# Nanobody recognition of a DUF2325 domain-containing protein

The target was a DUF2325 domain-containing protein from Bacillaceae, and the binder was a 126-residue nanobody.

Target sequence: MCTIAIIGGSRESSIKKYVESRGVTILFHDGKMNRPSSKYRSMIRKADVVTLMIDALNHNSMKTARGIAKELKKPLVYTKGKGITLAIDLSLLEYEKQK

Starting nanobody: QVQLQESGGGLVQAGGSLTLSCAVSGLTFSIETMGWFRQAPGKEREFVAAINLVLGLTYYTDSVKGRFTISRDNAKNTVFLQMNSLKPEDTAVYYCAAVEFPIIGPFFSEDLFDYWGQGTQVTVSS

Predicted structure:
Amino acid sequence: MCTIAIIGGSRESSIKKYVESRGVTILFHDGKMNRPSSKYRSMIRKADVVTLMIDALNHNSMKTARGIAKELKKPLVYTKGKGITLAIDLSLLEYEKQK
Amino acid sequence: QVQLQESGGGLVQAGGSLTLSCAVSGLTFSIETMGWFRQAPGKEREFVAAINLVLGLTYYTDSVKGRFTISRDNAKNTVFLQMNSLKPEDTAVYYCAAVEFPIIGPFFSEDLFDYWGQGTQVTVSS
């Protein structure tokens, strides 16, 4: 089972069903805090893959999340757009490479 | 800093009902997912139910679907577990759990949660 931290992006109406169909757990944050805090660290520590949604994430959140993921040696995926279904698929591809 | 306190446990006959409550104190506005776990004697703690407070999504382990309902009262910073049609196998210590980010399931392990209550005993007699 894969736990994916997605930072940035927006929820989609079918997100519950899509997540269930992929057999994953999603830890989500919309990335709109000015000073991302211990929340990002807690999420990233618990994740198998960290996905940063470039178009939806402010500069401070990007730097903070990237720094924590590198410190904790977590796989990073960057994606454009705001839809999290694509982010899930790309994250699973990265997870399989890291196994 | 965030503290959780369960209440509502007790002894009940099979087929009966109980409502568990979990009161949240401290920095309550940062809590974005809450759940209930239970531990029967000699068994590992297992997931029961969760509510994603941001998206309003609810989740249940298969053995309690249709019988248990998780809900919240924003005004009181309280989450509830309504337990109906109780069975002897529901006997356990029930723990409230919380974390400061939304989780989209359906798989909930205890390591996803940062804050835990002390537990409340539920005993269902046959």

The site centred on a target strand running from Thr25 to His29. Around it lay the loop residue Arg11, a helical stretch bearing Lys16, Val19 and Glu20, and another bearing Ser42, Met43 and Lys46. The nanobody's CDR3 loop paired with the strand through backbone hydrogen bonds, while CDR2 met Arg11 and Lys16. All structures and binding effects described here were computed, not measured.

## 1. P102Y

Binder Pro102, in CDR3, rested against target Phe28 and shared a backbone hydrogen bond with it. Following P102Y, predicted binding was enhanced, and the variant became the template, the design on which further substitutions were made.

Tyrosine kept both interactions and reached target Arg11, which also gained a salt bridge from binder Glu32 and packing from Val54. Binder Leu55 met target Ser13. Fuller engagement of the arginine probably explained the gain.

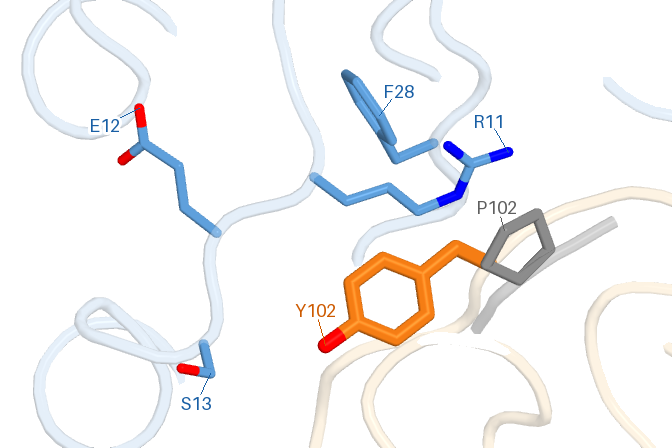
P102Y beside target Arg11 and Phe28, with the old side chain in gray, the new one in orange and target residues in blue. Here and below, any dashes link polar atoms that lie close in one sampled model; some don't hold up in repeat predictions, and the text doesn't count them.

## 2. Y59E

Binder Tyr59, in CDR2, lay against target Lys16. Y59E was predicted to leave the nanobody better able to bind, and it joined the template.

Glutamate preserved the packing and added a salt bridge to Lys16. That pairing apparently outweighed the nearby negative charge of target Glu20 and the loss of the contacts from binder Leu55 and Tyr102 to target Ser13 and Arg11, respectively.

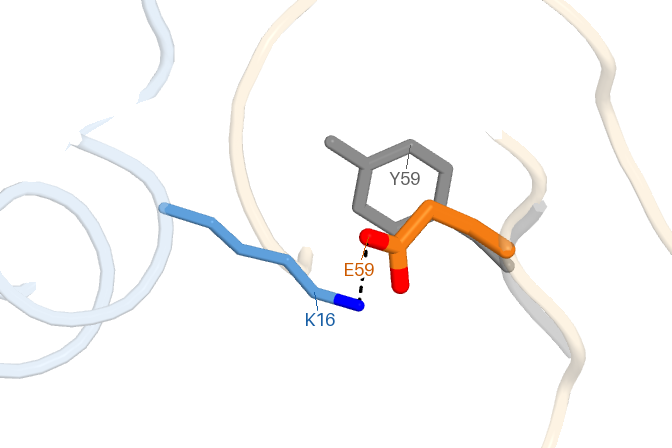
Y59E beside target Lys16.

## 3. F29I

Binder Phe29, in CDR1, had no persistent contact with the target. The F29I variant was modelled to associate about as readily as the template, which was retained. Isoleucine likewise found no lasting partner, suggesting that the position contributed little to recognition.

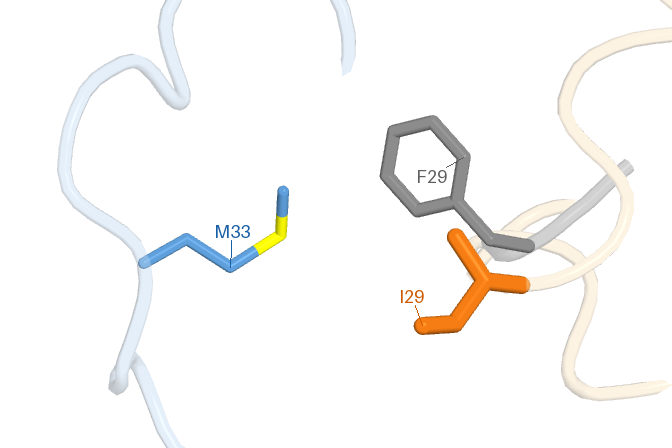
F29I with target Met33.

## 4. F29P/Y102K

This variant replaced both the unengaged binder Phe29 and Tyr102, the partner of target Phe28. The computed interaction lost much of its strength, and the pair was discarded.

Pro29 remained unengaged. Lys102 held target Phe28 and touched Glu12, but binder Glu32 and Val54 let go of target Arg11, with Glu32 hydrogen-bonding to target His29 instead. A positive charge near Arg11 may have been unfavorable, although proline could also have distorted CDR1.

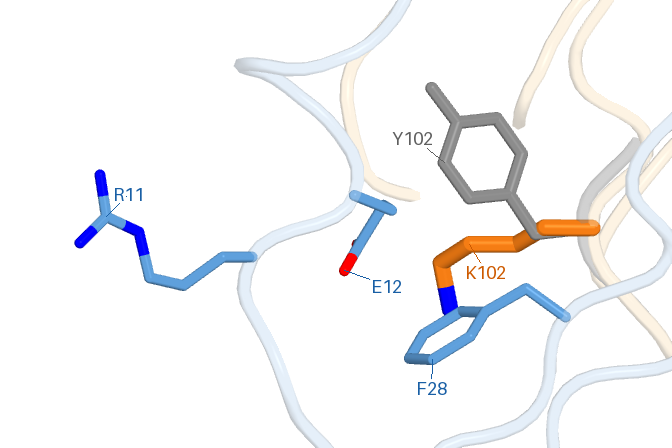
Y102K among target Arg11, Glu12 and Phe28.

## 5. E32K

Binder Glu32, in CDR1, lay against target Arg11 and formed a salt bridge with it. E32K gave what was predicted to be a far poorer binder, so glutamate stayed.

Lysine only grazed target His29, and packing from binder Glu59 and Phe101 onto target Lys16 and Ser42 also lapsed. Reversing the charge probably turned attraction to Arg11 into repulsion.

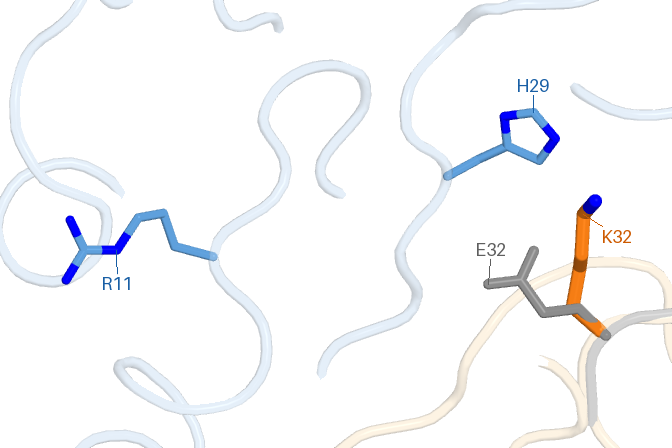
E32K with target Arg11 and His29.

## 6. E59D/I104N

Binder Glu59 paired with target Lys16, while binder Ile104 nestled among target Ile15, Val19 and Ile26. The predicted affinity conferred by E59D/I104N trailed that of the template, and neither substitution was kept.

Asp59 retained the salt bridge but not the packing. Asn104 kept the backbone bond to Ile26 and hydrogen-bonded to the backbone of target Glu12, but surrendered the hydrophobic contacts. Binder Tyr102 regained target Arg11. A polar amide in a nonpolar patch was a plausible cost, though the shorter acid may have contributed.

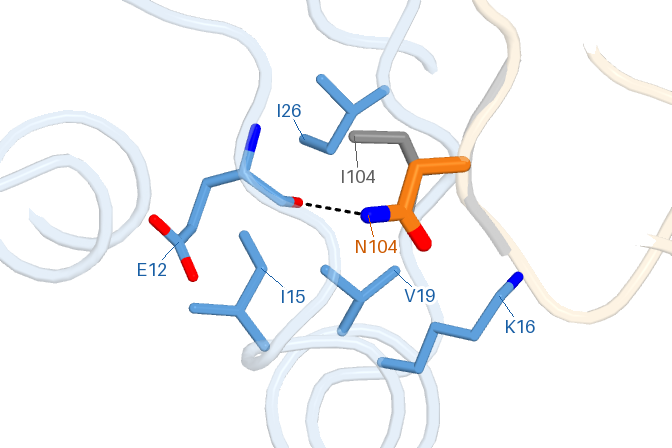
I104N among target Glu12, Ile15, Val19 and Ile26.

## 7. F29L

Binder Phe29 still lacked a regular partner on the target. Following F29L, predicted binding was essentially unaltered, and the template stood. Leucine made no lasting contact either, so losing the aromatic ring presumably mattered little.

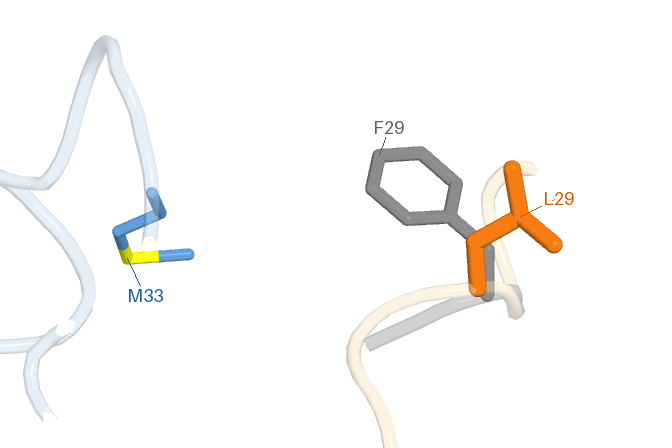
F29L with target Met33.

## 8. D111S

Binder Asp111, in CDR3, only brushed target Lys46. D111S was expected to leave the nanobody about as able to bind, and was not adopted. Serine brushed the same lysine, suggesting that an acid merely near a positive charge had added little.

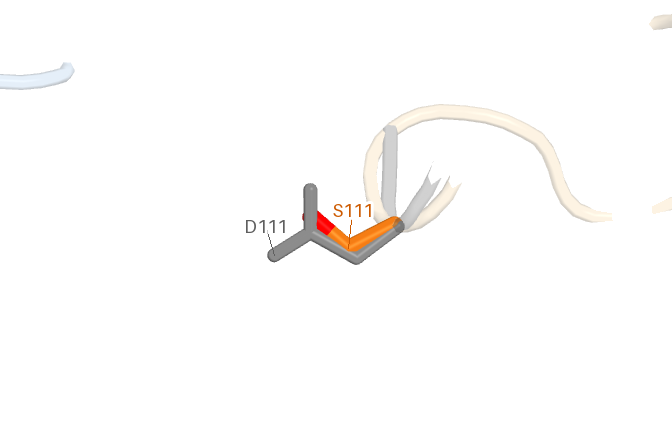
D111S, with no target residue close enough to be drawn.

## 9. L112F

Binder Leu112 hydrogen-bonded through its backbone to target Lys46. The L112F variant was modelled to associate about as readily as the template, so leucine remained.

Phenylalanine kept that bond and added packing against target Thr3, Thr25 and Leu27. The contacts did not explain why this brought no benefit.

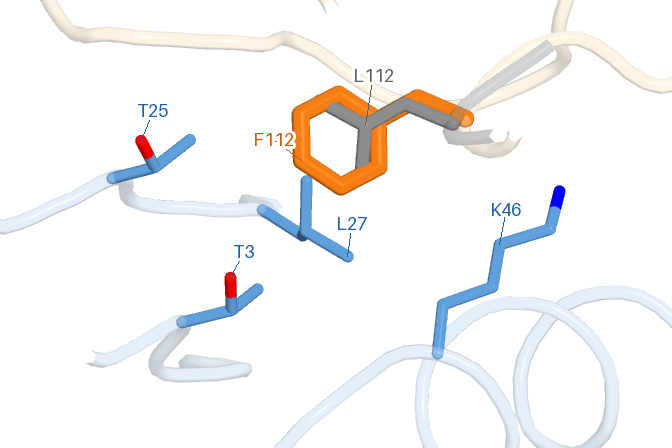
L112F among target Thr3, Thr25, Leu27 and Lys46.

## 10. Y102I/I103E

Binder Tyr102 and Ile103 lay against target Phe28 and Leu27, respectively. With Y102I/I103E, the computed interaction weakened greatly, and the template was retained.

No reliable binding arrangement emerged, so new contacts could not be assigned. Placing a charge against nonpolar Leu27 may have been costly, but this could not be separated from the loss of tyrosine.

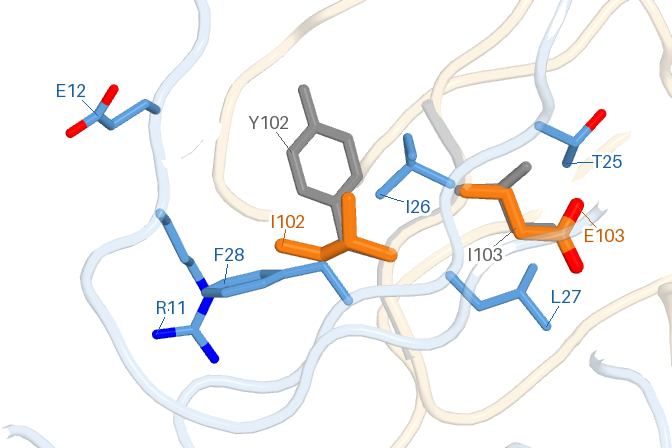
Y102I/I103E with target Arg11, Glu12 and the strand from Thr25 to Phe28.

## 11. I103T

Binder Ile103 covered target Leu27 in the middle of the paired strand. I103T yielded a much poorer predicted binder and was set aside.

Threonine still touched Leu27. Elsewhere, binder Thr58 and Phe107 gained backbone hydrogen bonds and Ile104 gained packing, while Leu112 lost its bond and Glu32 and Glu59 lost packing. These mixed changes did not readily explain so large a penalty; the smaller, polar side chain may have covered the leucine poorly.

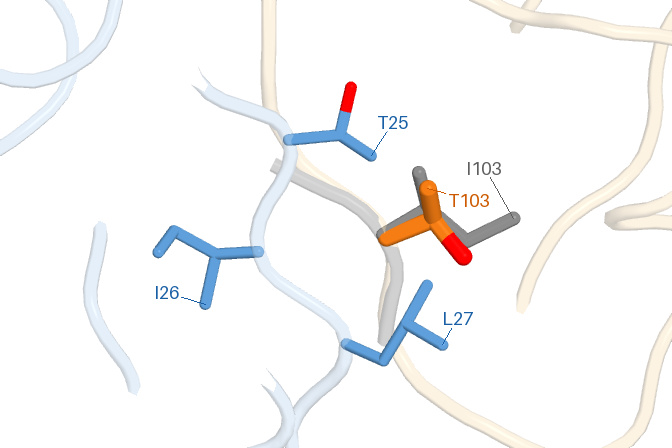
I103T beside target Thr25, Ile26 and Leu27.

## 12. D114Q

Binder Asp114 made a hydrogen bond to target Ser42 and a salt bridge to Lys46. The affinity computed for D114Q fell far short of the template's, and aspartate was kept.

Glutamine scarcely reached Ser42, and binder Leu112 lost its backbone bond to Lys46. The carboxylate had probably secured this end of CDR3 to the target helix.

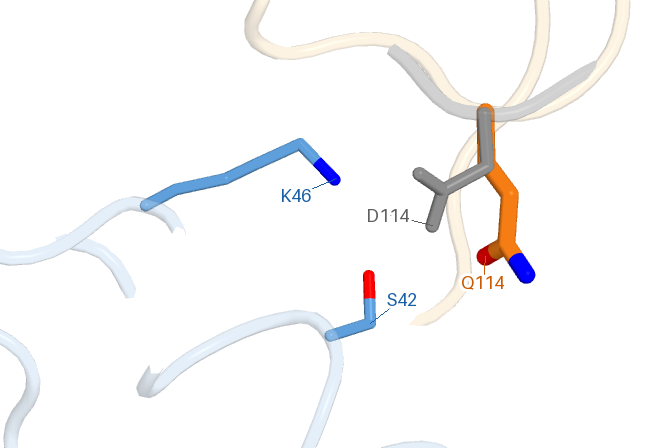
D114Q with target Ser42 and Lys46.

## 13. I103R

Binder Ile103 supplied a compact hydrocarbon contact to target Leu27. Following I103R, predicted binding was sharply reduced, and the template stood.

The nanobody could not be placed on the target with confidence. A long, charged side chain presumably suited the nonpolar surface poorly.

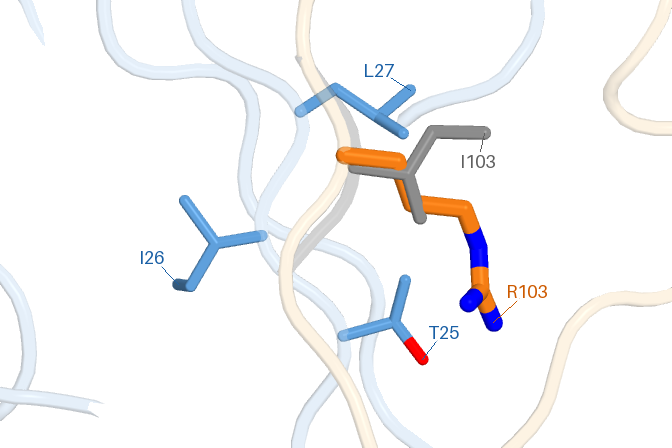
I103R with target Thr25, Ile26 and Leu27.

## 14. Y102E/I104V

Binder Tyr102 lay on target Phe28, and binder Ile104 on target Ile15, Val19 and Ile26. Y102E/I104V was predicted to leave the nanobody better able to bind, and both substitutions entered the template.

Glu102 held Phe28 and formed a salt bridge with target Arg11, which binder Glu32 and Val54 released. Val104 kept Ile15, Val19 and the backbone bond to Ile26, losing only the packing on Ile26. In CDR2, Leu55 met target Glu12, while Leu57 and Thr58 engaged target Lys16. The new charge pair may have helped, as may a closer fit around valine; neither substitution was tested alone.

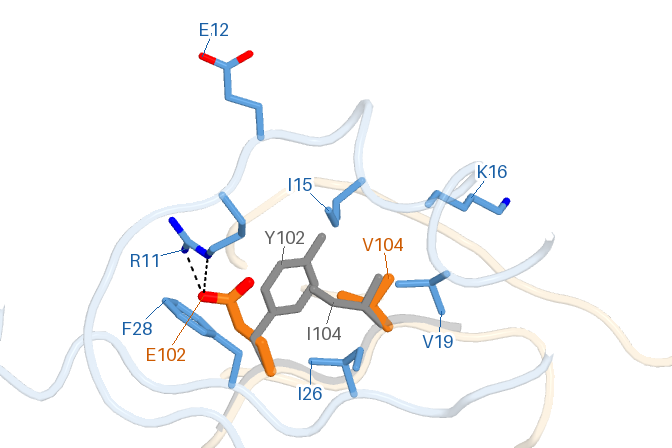
Y102E/I104V among target Arg11, Ile15, Val19, Ile26 and Phe28.

## 15. I103R

In the revised template, binder Ile103 still rested on target Leu27. Here the I103R variant was modelled to associate far less readily, and it was rejected.

Arginine touched Leu27 and both packed against and hydrogen-bonded to target Thr25, but binder Phe107 lost its contacts with target Gly23 and Thr25. The new bond apparently could not repay the cost of accommodating a bulky charge.

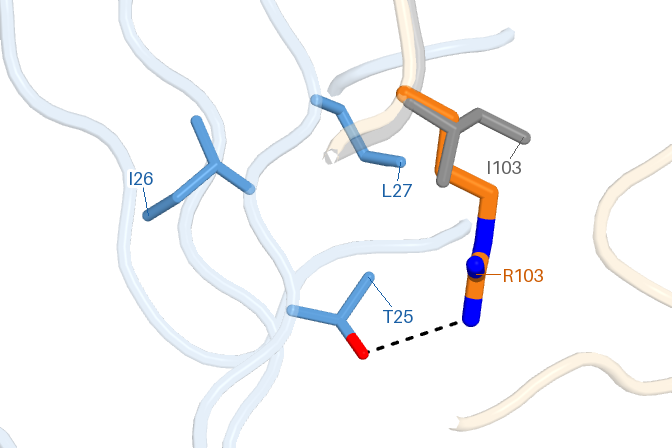
I103R beside target Thr25, Ile26 and Leu27.

## 16. E102Q

Binder Glu102 engaged both Arg11 and Phe28 of the target. The computed interaction of the E102Q variant lost strength against the template, so glutamate remained.

Glutamine preserved the Phe28 contacts but not the salt bridge to Arg11, and binder Leu55 and Leu57 parted from target Glu12 and Ser13. Because the amide and acid are similar in size, the comparison suggested that the charge itself mattered.

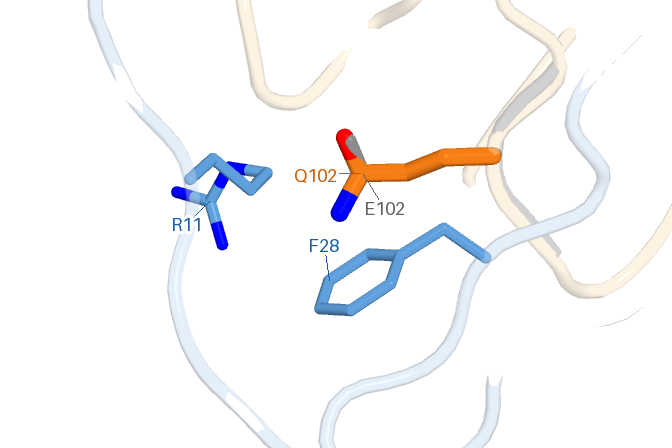
E102Q with target Arg11 and Phe28.

## 17. F101E/D111N

Binder Phe101 sat among target Leu27, Ser42, Met43 and Lys46, whereas Asp111 merely grazed that lysine. F101E/D111N produced a far poorer predicted binder and was not carried forward.

Glu101 formed salt bridges with target Arg35 and Lys46 but packed only against Met43, and Asn111 remained peripheral. Binder Glu100 and Tyr115 added polar bonds to target Lys39. Lost aromatic packing probably outweighed these gains, given the earlier tolerance of serine at binder position 111, although F101E was not tested alone.

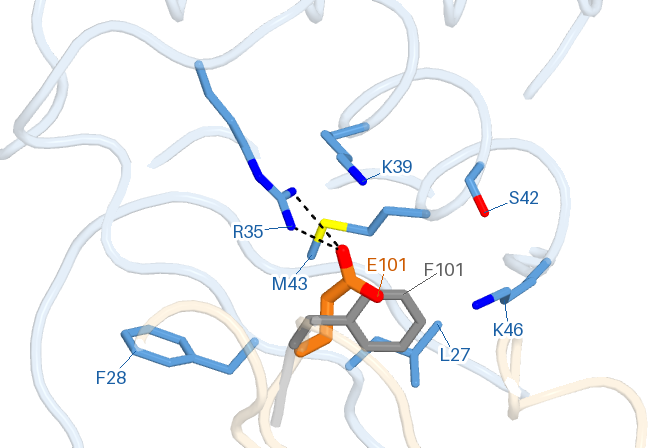
F101E among target Leu27, Arg35, Ser42, Met43 and Lys46.

## 18. F107S

Binder Phe107 lay against target Met1 and Gly23 and hydrogen-bonded through its backbone to Thr25. The predicted affinity conferred by F107S roughly equalled that of the template, which was retained.

Serine made only glancing contact with Met1 and Thr25. The lost interactions, at the edge of the site, had apparently contributed little.

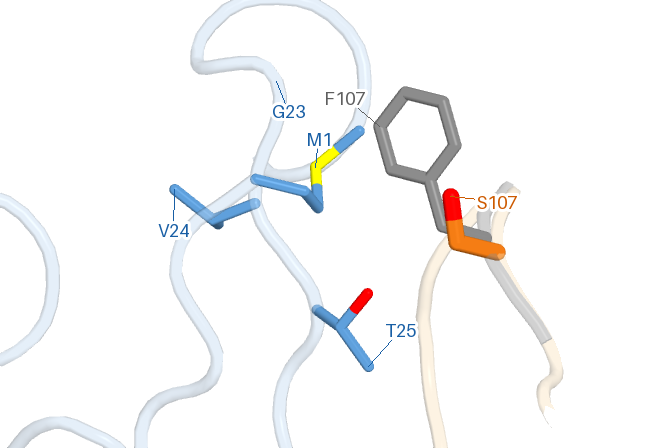
F107S with target Met1, Gly23, Val24 and Thr25.

## The resulting design and the target's preferences

The best design carried Y59E/P102E/I104V. It was predicted to bind far better than the starting nanobody, and its interface was modelled with confidence.

Final nanobody: QVQLQESGGGLVQAGGSLTLSCAVSGLTFSIETMGWFRQAPGKEREFVAAINLVLGLTEYTDSVKGRFTISRDNAKNTVFLQMNSLKPEDTAVYYCAAVEFEIVGPFFSEDLFDYWGQGTQVTVSS

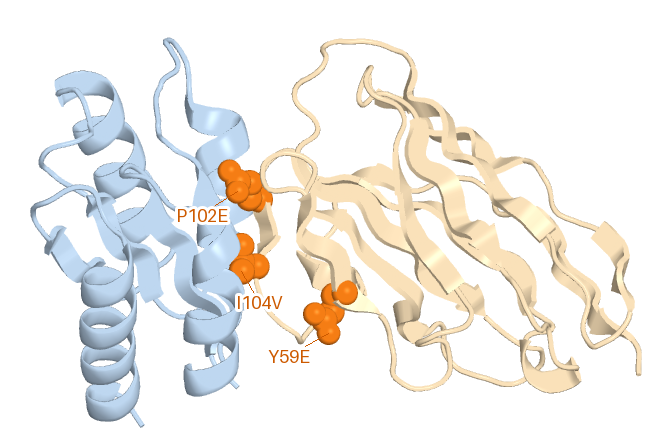
The whole final complex, with the target in pale blue, the binder in pale orange and the Y59E/P102E/I104V side chains as orange spheres.

The predictions favored a CDR3 paired with the target strand, with the backbone of binder positions 102 and 104 bonded to target Phe28 and Ile26. Around that pairing they favored nonpolar binder side chains: an aromatic ring at 101 against target Leu27 and Met43, isoleucine at 103 on Leu27, and valine or isoleucine at 104 against Ile15 and Val19. The evidence was firmest at 103, since 101 and 104 changed only in double substitutions.

They also favored acids facing the target's basic residues, with binder Glu59, Glu102 and Asp114 opposite Lys16, Arg11 and Lys46, respectively. Binder positions 29, 107, 111 and 112 tolerated the single substitutions tried, without benefit. The features to avoid, on these predictions, were positive charge near target Arg11, neutralization of the acids at binder 102 and 114, and polar or charged side chains in the hydrophobic centre, even where they made new hydrogen bonds or salt bridges.